The target was acylphosphatase from Rhodobacterales, an enzyme that hydrolyzes acylphosphates; the sequence used may be a single domain of it. The binder was a nanobody, a single antibody domain that usually meets its target through three loops, CDR1, CDR2 and CDR3. Residues were numbered sequentially along each chain, not by an antibody scheme.

Target sequence: MTRAADPDPFRPAGAVPLLITGSLADDGFLDWIRHRAGVLDLQAEIRRLSPTAIRVTVAGPDPLIWAMEAACSLGPAGVLVEDIAREPRQ

Starting nanobody: QVQLVETGGGLVQAGGSLRLSCATSGFLFIASLPGWYRQAPGKERELVASILLNGFTRYADSVKGRFTISRDNAKNTISLEMNSLKPDDTAVYYCNIFNLDTAKFSNWGQGTQVTVSS

A model of the two together, with the target as the first chain:
């Protein structure tokens, strides 16, 4: 799905890799991230790199990707998100 | 129901500063994502800055280092401090509260005009 859930005129962005860092070992966190992406109607690929780092690659309109970053910063109980950064892509 | 009123726009020379304010009449909660947007004539509306209750902020690359978004929870206001203004910043500025739980934008207000002369 390349369209945003909101029909606003904002253009879809390409795939954006987000690096989430913090205390992220909670077993349910990956499913939680997948659920949030679904609420925002974003395509998301999730890869745990370590107990302290997860990469989430999202595709969709840029304001919704900003919303995804915001949602992840809140996180569920059991995790502490310290930083979310957009990784460079070539 | 959230009501949004933008103020603080005006005419300013390049290099100048303005402070925009957004008064809300509604209740803000943890999943509220207030943000400032802008739209110049003939262009698409773009996200300028957003701020979450936990302090998480994001800025468009074009304004990073020059603009600062802030919120005052006691006054239910969201502010955008704009420094080092450029003619390219000329636009109508809108605030909006995105609901992270429903994935919906609030109703758009009339906005406030910012005009930066060279």
């Amino acid at each position: 799905m390349t369209r945003a859930a909101d029909p606003d005129p904002f253009r879809p962005a390409g795939a954006v890799p987000l690096l989430i860092t913090g205390s992220l070992a909670d077993d349910g966190f990956l499913d939680w991230i997948r659920h949030r992406a679904g609420v925002l109607d974003l395509q998301a690929e999730i890869r745990r790199l370590s107990p302290t780092a997860i990469r989430v690659t999202v595709a969709g309109p840029d304001p919704l990707i900003w919303a995804m970053e915001a949602a992840c910063s809140l996180g569920p109980a059991g995790v502490l998100v310290e930083d979310i950064a957009r990784e460079p892509r070539q | 129901q959230v009501q949004l009123v933008e103020t603080g726009g005006g005419l300013v020379q390049a290099g100048g500063s303005l402070r925009l304010s957004c008064a809300t009449s509604g209740f803000l909660f943890i999943a509220s994502l207030p943000g400032w947007y802008r739209q110049a004539p003939g262009k698409e509306r773009e996200l300028v800055a957003s701020i979450l209750l936990n302090g998480f902020t994001r800025y468009a690359d074009s304004v990073k280092g020059r603009f600062t978004i802030s919120r005052d929870n006691a006054k239910n206001t969201i502010s955008l401090e704009m420094n080092s203004l450029k003619p390219d910043d000329t636009a109508v500025y809108y605030c909006n509260i995105f609901n992270l739980d429903t994935a919906k934008f609030s109703n758009w207000g009339q906005g406030t005009q910012v005009t930066v002369s060279s």

Every structure here was predicted, and every change in binding was a computer model's estimate from those predicted interfaces, not a measurement.

In the starting model, the nanobody sat on a largely greasy patch of the target. From CDR3, Phe98 lay against the target's Leu40, Leu64 and Ala67, while Leu100 covered Ala67 and Ala70 and made a backbone hydrogen bond to Arg36. From CDR2, Leu52 packed on Ala70 and Leu74, Phe56 covered Glu69, Ala70 and Ser73, and Asn54 hydrogen-bonded to Ser73. Arg58, also in CDR2, formed a salt bridge with Glu69. Ser50 lay against Trp66, and Phe105, near the end of CDR3, touched Phe10.

## Variant 1: Ser50 and Phe105

Taken as a pair, valine in place of Ser50 and tyrosine in place of Phe105 were predicted to favor binding, by a plain margin, and together they became the new parent sequence. Ser50, in CDR2, had packed on the target's Trp66, and Val50 did the same. Phe105, in CDR3, had packed on Phe10, and so did Tyr105. Elsewhere, Arg58 lost its packing on Glu69 but kept the salt bridge. The contacts did not explain the gain, and neither swap could be credited alone.

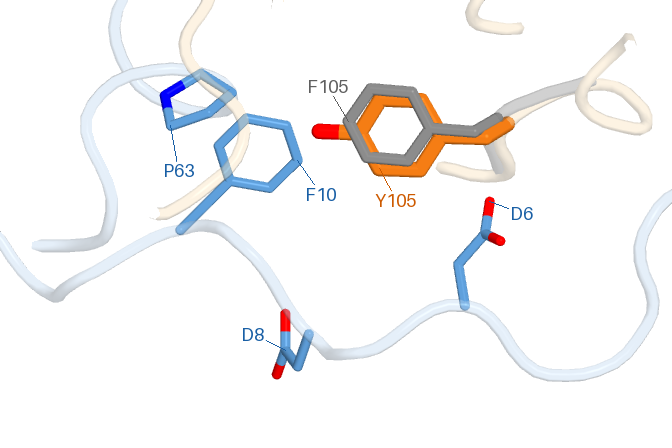
Close-up of tyrosine in place of Phe105, with the old side chain in gray, the new one in orange, and the target's Asp6, Asp8, Phe10 and Pro63 in blue. Each close-up shows one of several predicted models, with close polar atoms joined by dashes; some don't hold up in repeat predictions, and the text doesn't count them.

## Variant 2: Leu52 and Phe98

Flag on phenylalanine in place of Leu52 with isoleucine in place of Phe98: possible affinity loss, and a large one by the model's estimate. The parent sequence stayed as it was. In CDR2, Phe52 held on to the target's Ala70 but gave up Leu74 for Glu69. In CDR3, Ile98 kept Leu64 and gained Pro63, but lost Leu40 and Ala67. Asn54 also lost its hydrogen bond to the backbone of Ser73. Isoleucine is smaller than phenylalanine and has no ring, so it probably filled the greasy site less well, though Phe52 may share the blame.

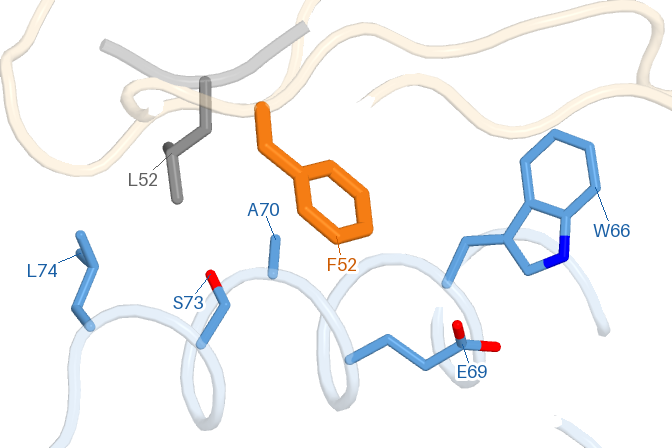
Close-up of phenylalanine in place of Leu52, with the target's Trp66, Glu69, Ala70, Ser73 and Leu74.

## Variant 3: Val50 and Ala103

In terms of predicted binding, serine in place of Val50 and proline in place of Ala103 were together a clear step backward from the running best, and neither was kept. The swapped positions themselves looked unchanged: Ser50 still packed on the target's Trp66, and Pro103, in CDR3, still touched Val39 and Leu40. The differences lay nearby. Asn54 lost its hydrogen bond to the backbone of Ser73, and Arg58 came close to Arg86, a like charge. Those changes may account for the loss, but they do not say which swap caused it.

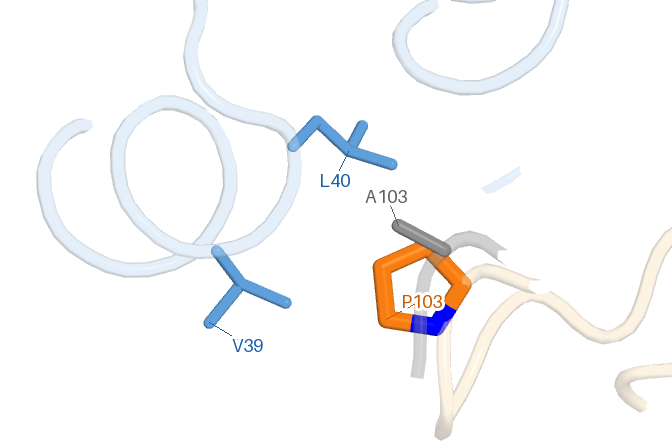
Close-up of proline in place of Ala103, with the target's Val39 and Leu40.

## Variant 4: Leu100 and Asp101

In the variant with isoleucine in place of Leu100 and leucine in place of Asp101, predicted recognition of the target was far poorer than in the running best. The parent sequence carried on unchanged. Ile100 kept the backbone hydrogen bond to the target's Arg36 and the packing on Ala70, but exchanged Ala67 for Ala71. The neighboring change was starker: Asp101 had formed a salt bridge with Arg36, and Leu101 only grazed Arg36 and Val39. Losing a negative charge opposite a positive one probably hurt, although the swap at Leu100 was not tested separately.

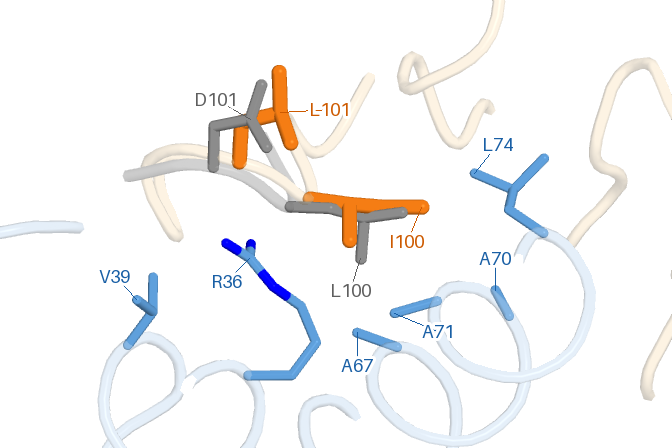
Close-up of isoleucine in place of Leu100 and leucine in place of Asp101, with the target's Arg36, Val39, Ala67, Ala70, Ala71 and Leu74.

## Variant 5: Phe98 and Tyr105

Taken as a pair, tyrosine in place of Phe98 and phenylalanine in place of Tyr105 were predicted to disfavor binding strongly, and both were dropped. Tyr98 still lay against the target's Leu40 and Ala67 but no longer reached Leu64. Phe105 had no lasting contact, where Tyr105 had packed on Phe10, and Ala103 let go of Leu40. One likely factor was the polar hydroxyl that tyrosine brought to a greasy site at position 98. The second swap undid part of an earlier gain, so the loss may belong to both.

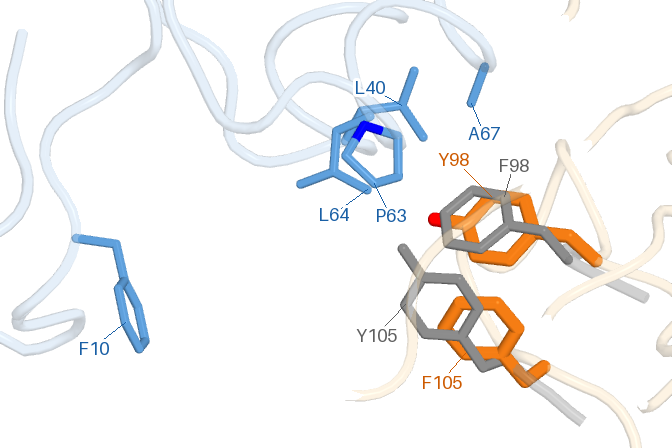
Close-up of tyrosine in place of Phe98 and phenylalanine in place of Tyr105, with the target's Phe10, Leu40, Pro63, Leu64 and Ala67.

## Variant 6: Asn54 and Leu100

Flag on alanine in place of Asn54 with isoleucine in place of Leu100: possible affinity loss, predicted to be large. The parent sequence was retained. Asn54, in CDR2, had hydrogen-bonded to both the side chain and the backbone of the target's Ser73 and packed on Leu74. Leu100 had covered Ala67 and Ala70. The model could not place this variant reliably, so its new contacts cannot be read. Alanine's side chain cannot hydrogen-bond, which probably contributed, but the two swaps remain tangled.

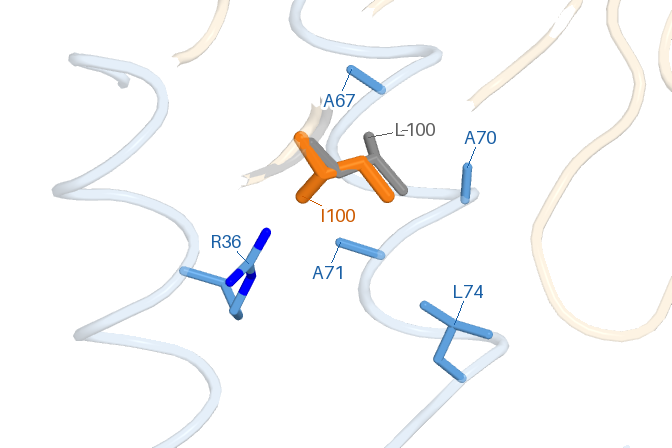
Close-up of isoleucine in place of Leu100, the variant laid onto the earlier design's pose, with the target's Arg36, Ala67, Ala70, Ala71 and Leu74.

## Variant 7: Leu52 and Arg58

In terms of predicted binding, isoleucine in place of Leu52 and alanine in place of Arg58 were together a large step backward from the running best, so the parent sequence held its place. Ile52 kept the same neighbors on the target, Ala70 and Leu74. Arg58 had made a salt bridge with Glu69, a hydrogen bond to the backbone of Ile84 and a contact with Trp66; Ala58 kept only Trp66. The lost charge pairing is the likelier reason, though the swap at Leu52 cannot be cleared.

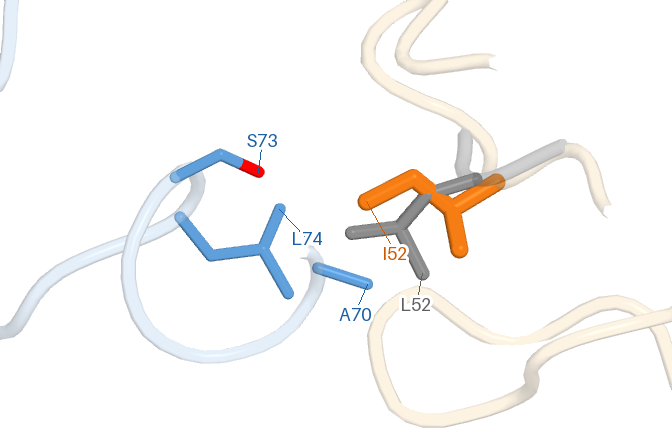
Close-up of isoleucine in place of Leu52, with the target's Ala70, Ser73 and Leu74.

## Variant 8: Ala31 and Pro34

In the variant with glutamic acid in place of Ala31 and phenylalanine in place of Pro34, predicted recognition of the target was plainly improved over the running best. Both swaps were carried into a new parent sequence. Both positions are in CDR1, and neither had a steady contact with the target before or after. The contacts therefore offered no explanation, and the pair had to share the credit.

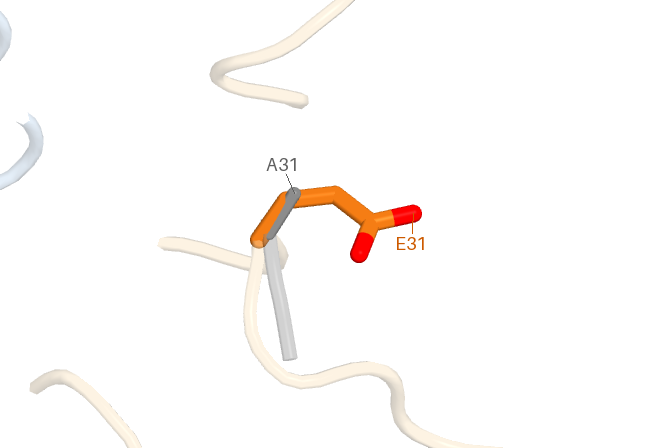
Close-up of glutamic acid in place of Ala31, with no target residue close enough to be drawn.

## Variant 9: Leu100 and Tyr105

Taken as a pair, proline in place of Leu100 and arginine in place of Tyr105 were predicted to disfavor binding by a wide margin, and neither went forward. In the parent sequence, Leu100 packed on the target's Ala67, Ala70 and Ala71 and made its backbone hydrogen bond to Arg36. Tyr105 did little more than brush Phe10 and Pro63. The variant had no dependable pose. Proline is smaller and stiffer than leucine, so it probably covered the alanines poorly, but the arginine may have done harm too.

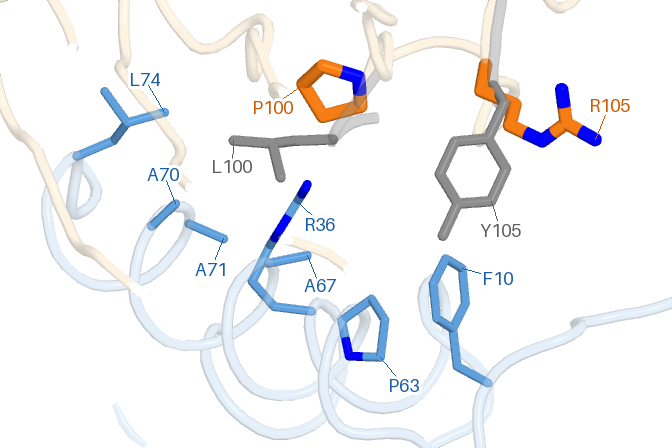
Close-up of proline in place of Leu100 and arginine in place of Tyr105, the variant laid onto the earlier design's pose, with the target's Phe10, Arg36, Pro63, Ala67, Ala70, Ala71 and Leu74.

## Variant 10: Phe56 and Tyr59

Flag on tyrosine in place of Phe56 with aspartic acid in place of Tyr59: possible no-op for affinity, by the model's estimate. The parent sequence was left alone. Tyr56, in CDR2, kept all of its predecessor's packing on the target's Glu69, Ala70 and Ser73 and added a hydrogen bond to Glu69. Asp59, like Tyr59, merely skimmed Trp66, while nearby Ala60 came to rest on it. Tyrosine kept the aromatic ring, which probably explains why the packing survived; the contacts do not show why the added bond brought no gain.

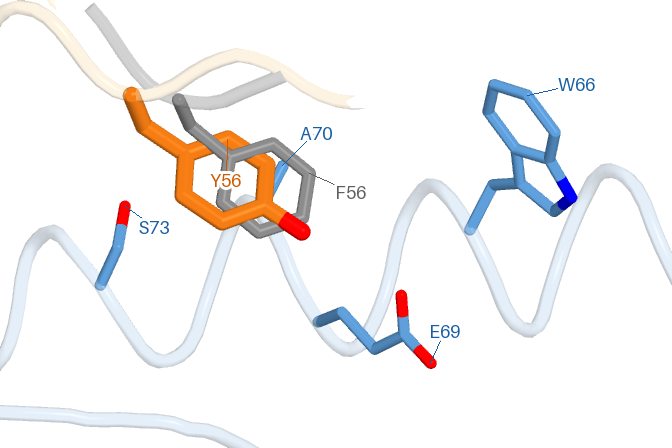
Close-up of tyrosine in place of Phe56, with the target's Trp66, Glu69, Ala70 and Ser73.

## Variant 11: Phe56 and Tyr105

In terms of predicted binding, glutamine in place of Phe56 and glutamic acid in place of Tyr105 were together far behind the running best, and the parent sequence stood. Phe56 had covered the target's Glu69, Ala70 and Ser73, while Tyr105 had touched Phe10 and Pro63 only lightly. No trustworthy pose came back for the variant. Glutamine is polar and has no ring, so it was probably a poor stand-in for phenylalanine, but the new charge at position 105 could also have mattered.

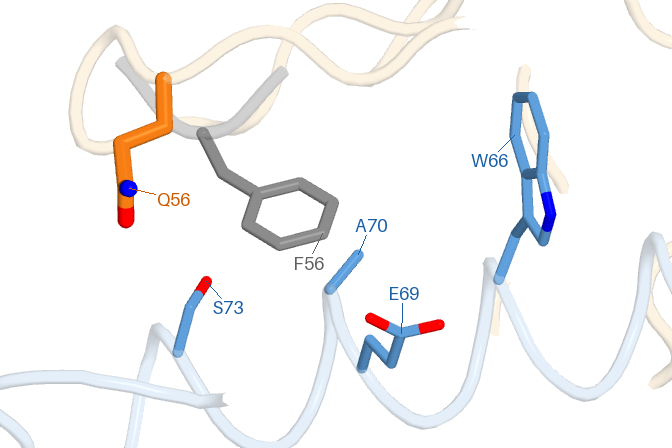
Close-up of glutamine in place of Phe56, the variant laid onto the earlier design's pose, with the target's Trp66, Glu69, Ala70 and Ser73.

## Variant 12: Phe56 and Tyr59

In the variant with isoleucine in place of Phe56 and arginine in place of Tyr59, predicted recognition of the target was much poorer than in the running best, and both swaps were discarded. The same packing on the target's Glu69, Ala70 and Ser73 was at stake, along with the faint touch of Tyr59 on Trp66. Again the model settled on no reliable pose. Isoleucine is greasy but lacks a ring, which hints that position 56 needs an aromatic side chain; the arginine keeps that inference uncertain.

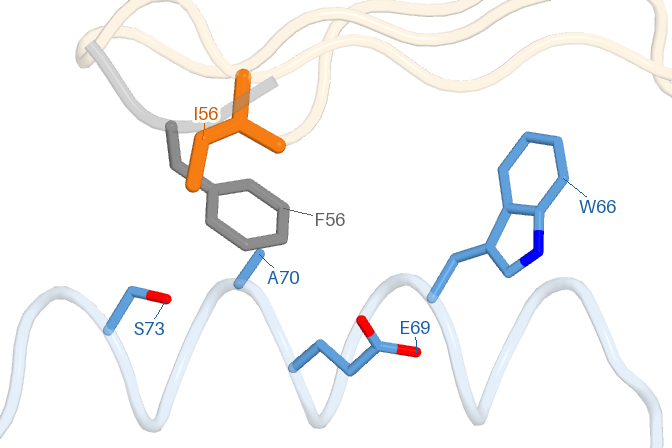
Close-up of isoleucine in place of Phe56, with the target's Trp66, Glu69, Ala70 and Ser73.

## Variant 13: Ile30 and Leu100

Taken as a pair, phenylalanine in place of Ile30 and alanine in place of Leu100 were predicted to disfavor binding heavily, and the parent sequence remained. Ile30, in CDR1, had packed on the target's Leu74. Leu100 had covered Ala67, Ala70 and Ala71. The variant's pose was too uncertain to interpret. Alanine is much smaller than leucine and probably left that surface thinly covered, but the part played by Phe30 is unknown.

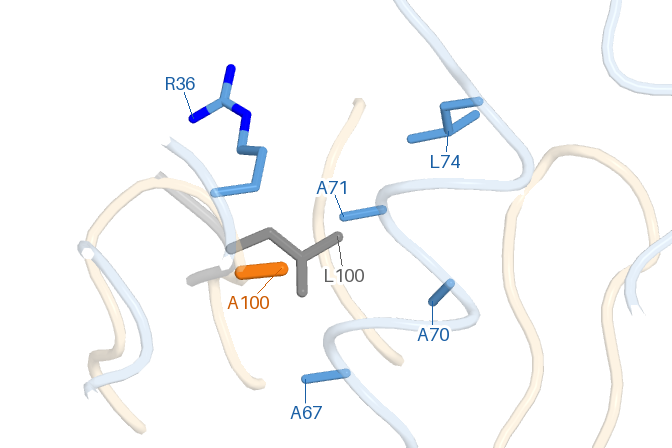
Close-up of alanine in place of Leu100, with the target's Arg36, Ala67, Ala70, Ala71 and Leu74.

## Variant 14: Val50 and Lys104

Flag on serine in place of Val50 with glutamic acid in place of Lys104: possible no-op for affinity, as predicted. Neither swap was adopted. Ser50 packed on the target's Trp66 just as Val50 had, and Ala60 joined it there. Glu104, in CDR3, came only within glancing reach of Arg3, where Lys104 had touched nothing steadily. Asn54 lost its packing on Leu74. These small exchanges may have roughly cancelled out.

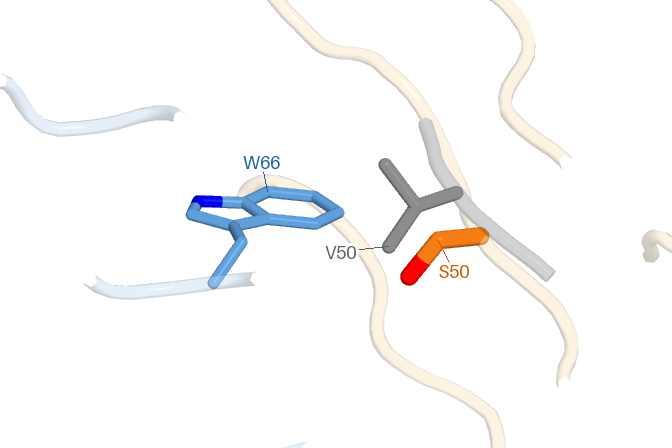
Close-up of serine in place of Val50, with the target's Trp66.

## Variant 15: Phe29 and Val50

In terms of predicted binding, serine in place of Phe29 and serine in place of Val50 were together a plain improvement over the running best, and both entered the new parent sequence. Position 29, in CDR1, had no steady contact with either residue, and Ser50 again held the target's Trp66. Around them, Glu31 gained a salt bridge with Arg36, and Ala60 packed on Trp66. In exchange, Tyr37 lost Phe10, Asn54 lost Leu74, and Leu100 lost its backbone hydrogen bond to Arg36. The new pairing of opposite charges may have helped, but the gain cannot be assigned to one swap.

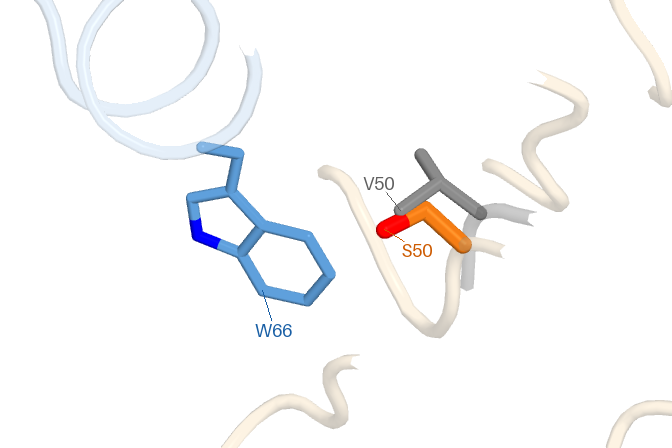
Close-up of serine in place of Val50 in this variant, with the target's Trp66.

## Variant 16: Leu52 and Phe56

In the variant with phenylalanine in place of Leu52 and serine in place of Phe56, predicted recognition of the target was far poorer than in the running best. The parent sequence was kept. Phe52 packed on the target's Ala67 and Ala70 but lost Leu74. Ser56 held nothing steadily, where Phe56 had covered Glu69, Ala70, Ser73 and Ile84. The whole pose shifted, and the salt bridge between Glu31 and Arg36 disappeared. Small, polar serine probably could not replace the packing of a ring, though the shift blurs the role of each swap.

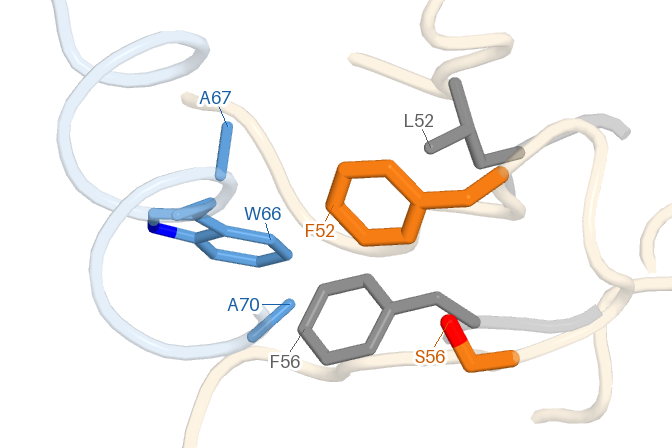
Close-up of phenylalanine in place of Leu52 and serine in place of Phe56, the old binder laid onto the new pose, with the target's Trp66, Ala67 and Ala70.

## Variant 17: Phe98 and Ala103

Taken as a pair, glycine in place of Phe98 and threonine in place of Ala103 were predicted to disfavor binding severely, and the parent sequence stayed in place. Gly98 had no steady contact, whereas Phe98 had packed on the target's Leu40, Leu64 and Ala67. Thr103 moved from Val39 to Leu40 and Leu64, the pose shifted, and the salt bridge from Glu31 to Arg36 was lost. Glycine has no side chain to fill the greasy site, which is the likeliest reason, though Thr103 may have added to the loss.

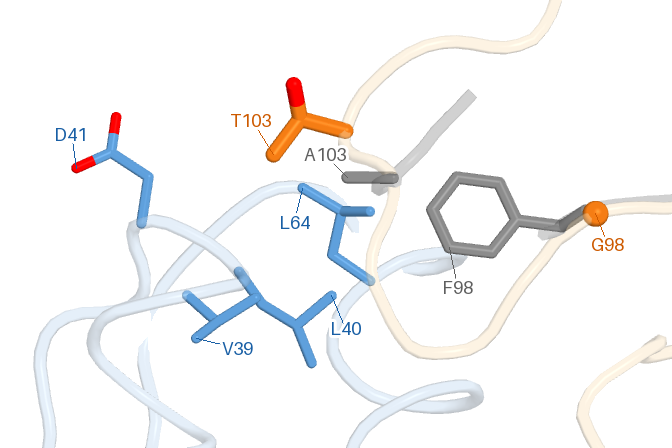
Close-up of threonine in place of Ala103 and glycine in place of Phe98, the old binder laid onto the new pose, with the target's Val39, Leu40, Asp41 and Leu64.

## The design that came out ahead

The best design was the parent sequence left by variant 15, predicted to bind far better than the start. It carried serine in place of Phe29, glutamic acid in place of Ala31, phenylalanine in place of Pro34 and tyrosine in place of Phe105. Position 50 had returned to its original serine.

Best design: QVQLVETGGGLVQAGGSLRLSCATSGFLSIESLFGWYRQAPGKERELVASILLNGFTRYADSVKGRFTISRDNAKNTISLEMNSLKPDDTAVYYCNIFNLDTAKYSNWGQGTQVTVSS

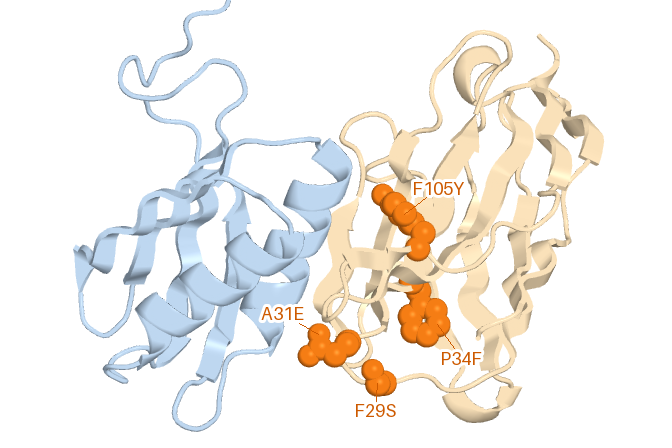
The whole complex, target in pale blue and binder in pale orange, with the side chains that differ from the start as orange spheres.

## What this target wants from a binder

The predictions favored a greasy core with well-placed polar and charged contacts around it. At position 98, they favored phenylalanine against the target's Leu40, Leu64 and Ala67; isoleucine, tyrosine and glycine all came with large losses. At position 100, they favored leucine over the target's alanines, and isoleucine, proline and alanine all fared badly. Leu52 also looked worth keeping, since neither phenylalanine nor isoleucine appeared in a successful variant. Each of these swaps had a partner, so the lessons are strong hints, not proof.

Position 56 seemed to want an aromatic ring: tyrosine was tolerated, while glutamine, isoleucine and serine came with large losses. Position 50 accepted serine or valine against Trp66.

Among the polar contacts, the predictions favored keeping Arg58 opposite Glu69 and Asn54 beside Ser73. A negative charge facing Arg36 also looked useful, from Asp101 in an earlier model and from Glu31 in the best one. Tyrosine at position 105 did better than the charged residues tried there, and Ala103 was best left alone, again with the doubt that paired swaps bring.

The benefit of the CDR1 changes at positions 29, 31 and 34 was only partly explained by contacts. What the predictions advise against is clearer: shrinking or adding polarity to the greasy core, and removing the charges that pair with Arg36 and Glu69.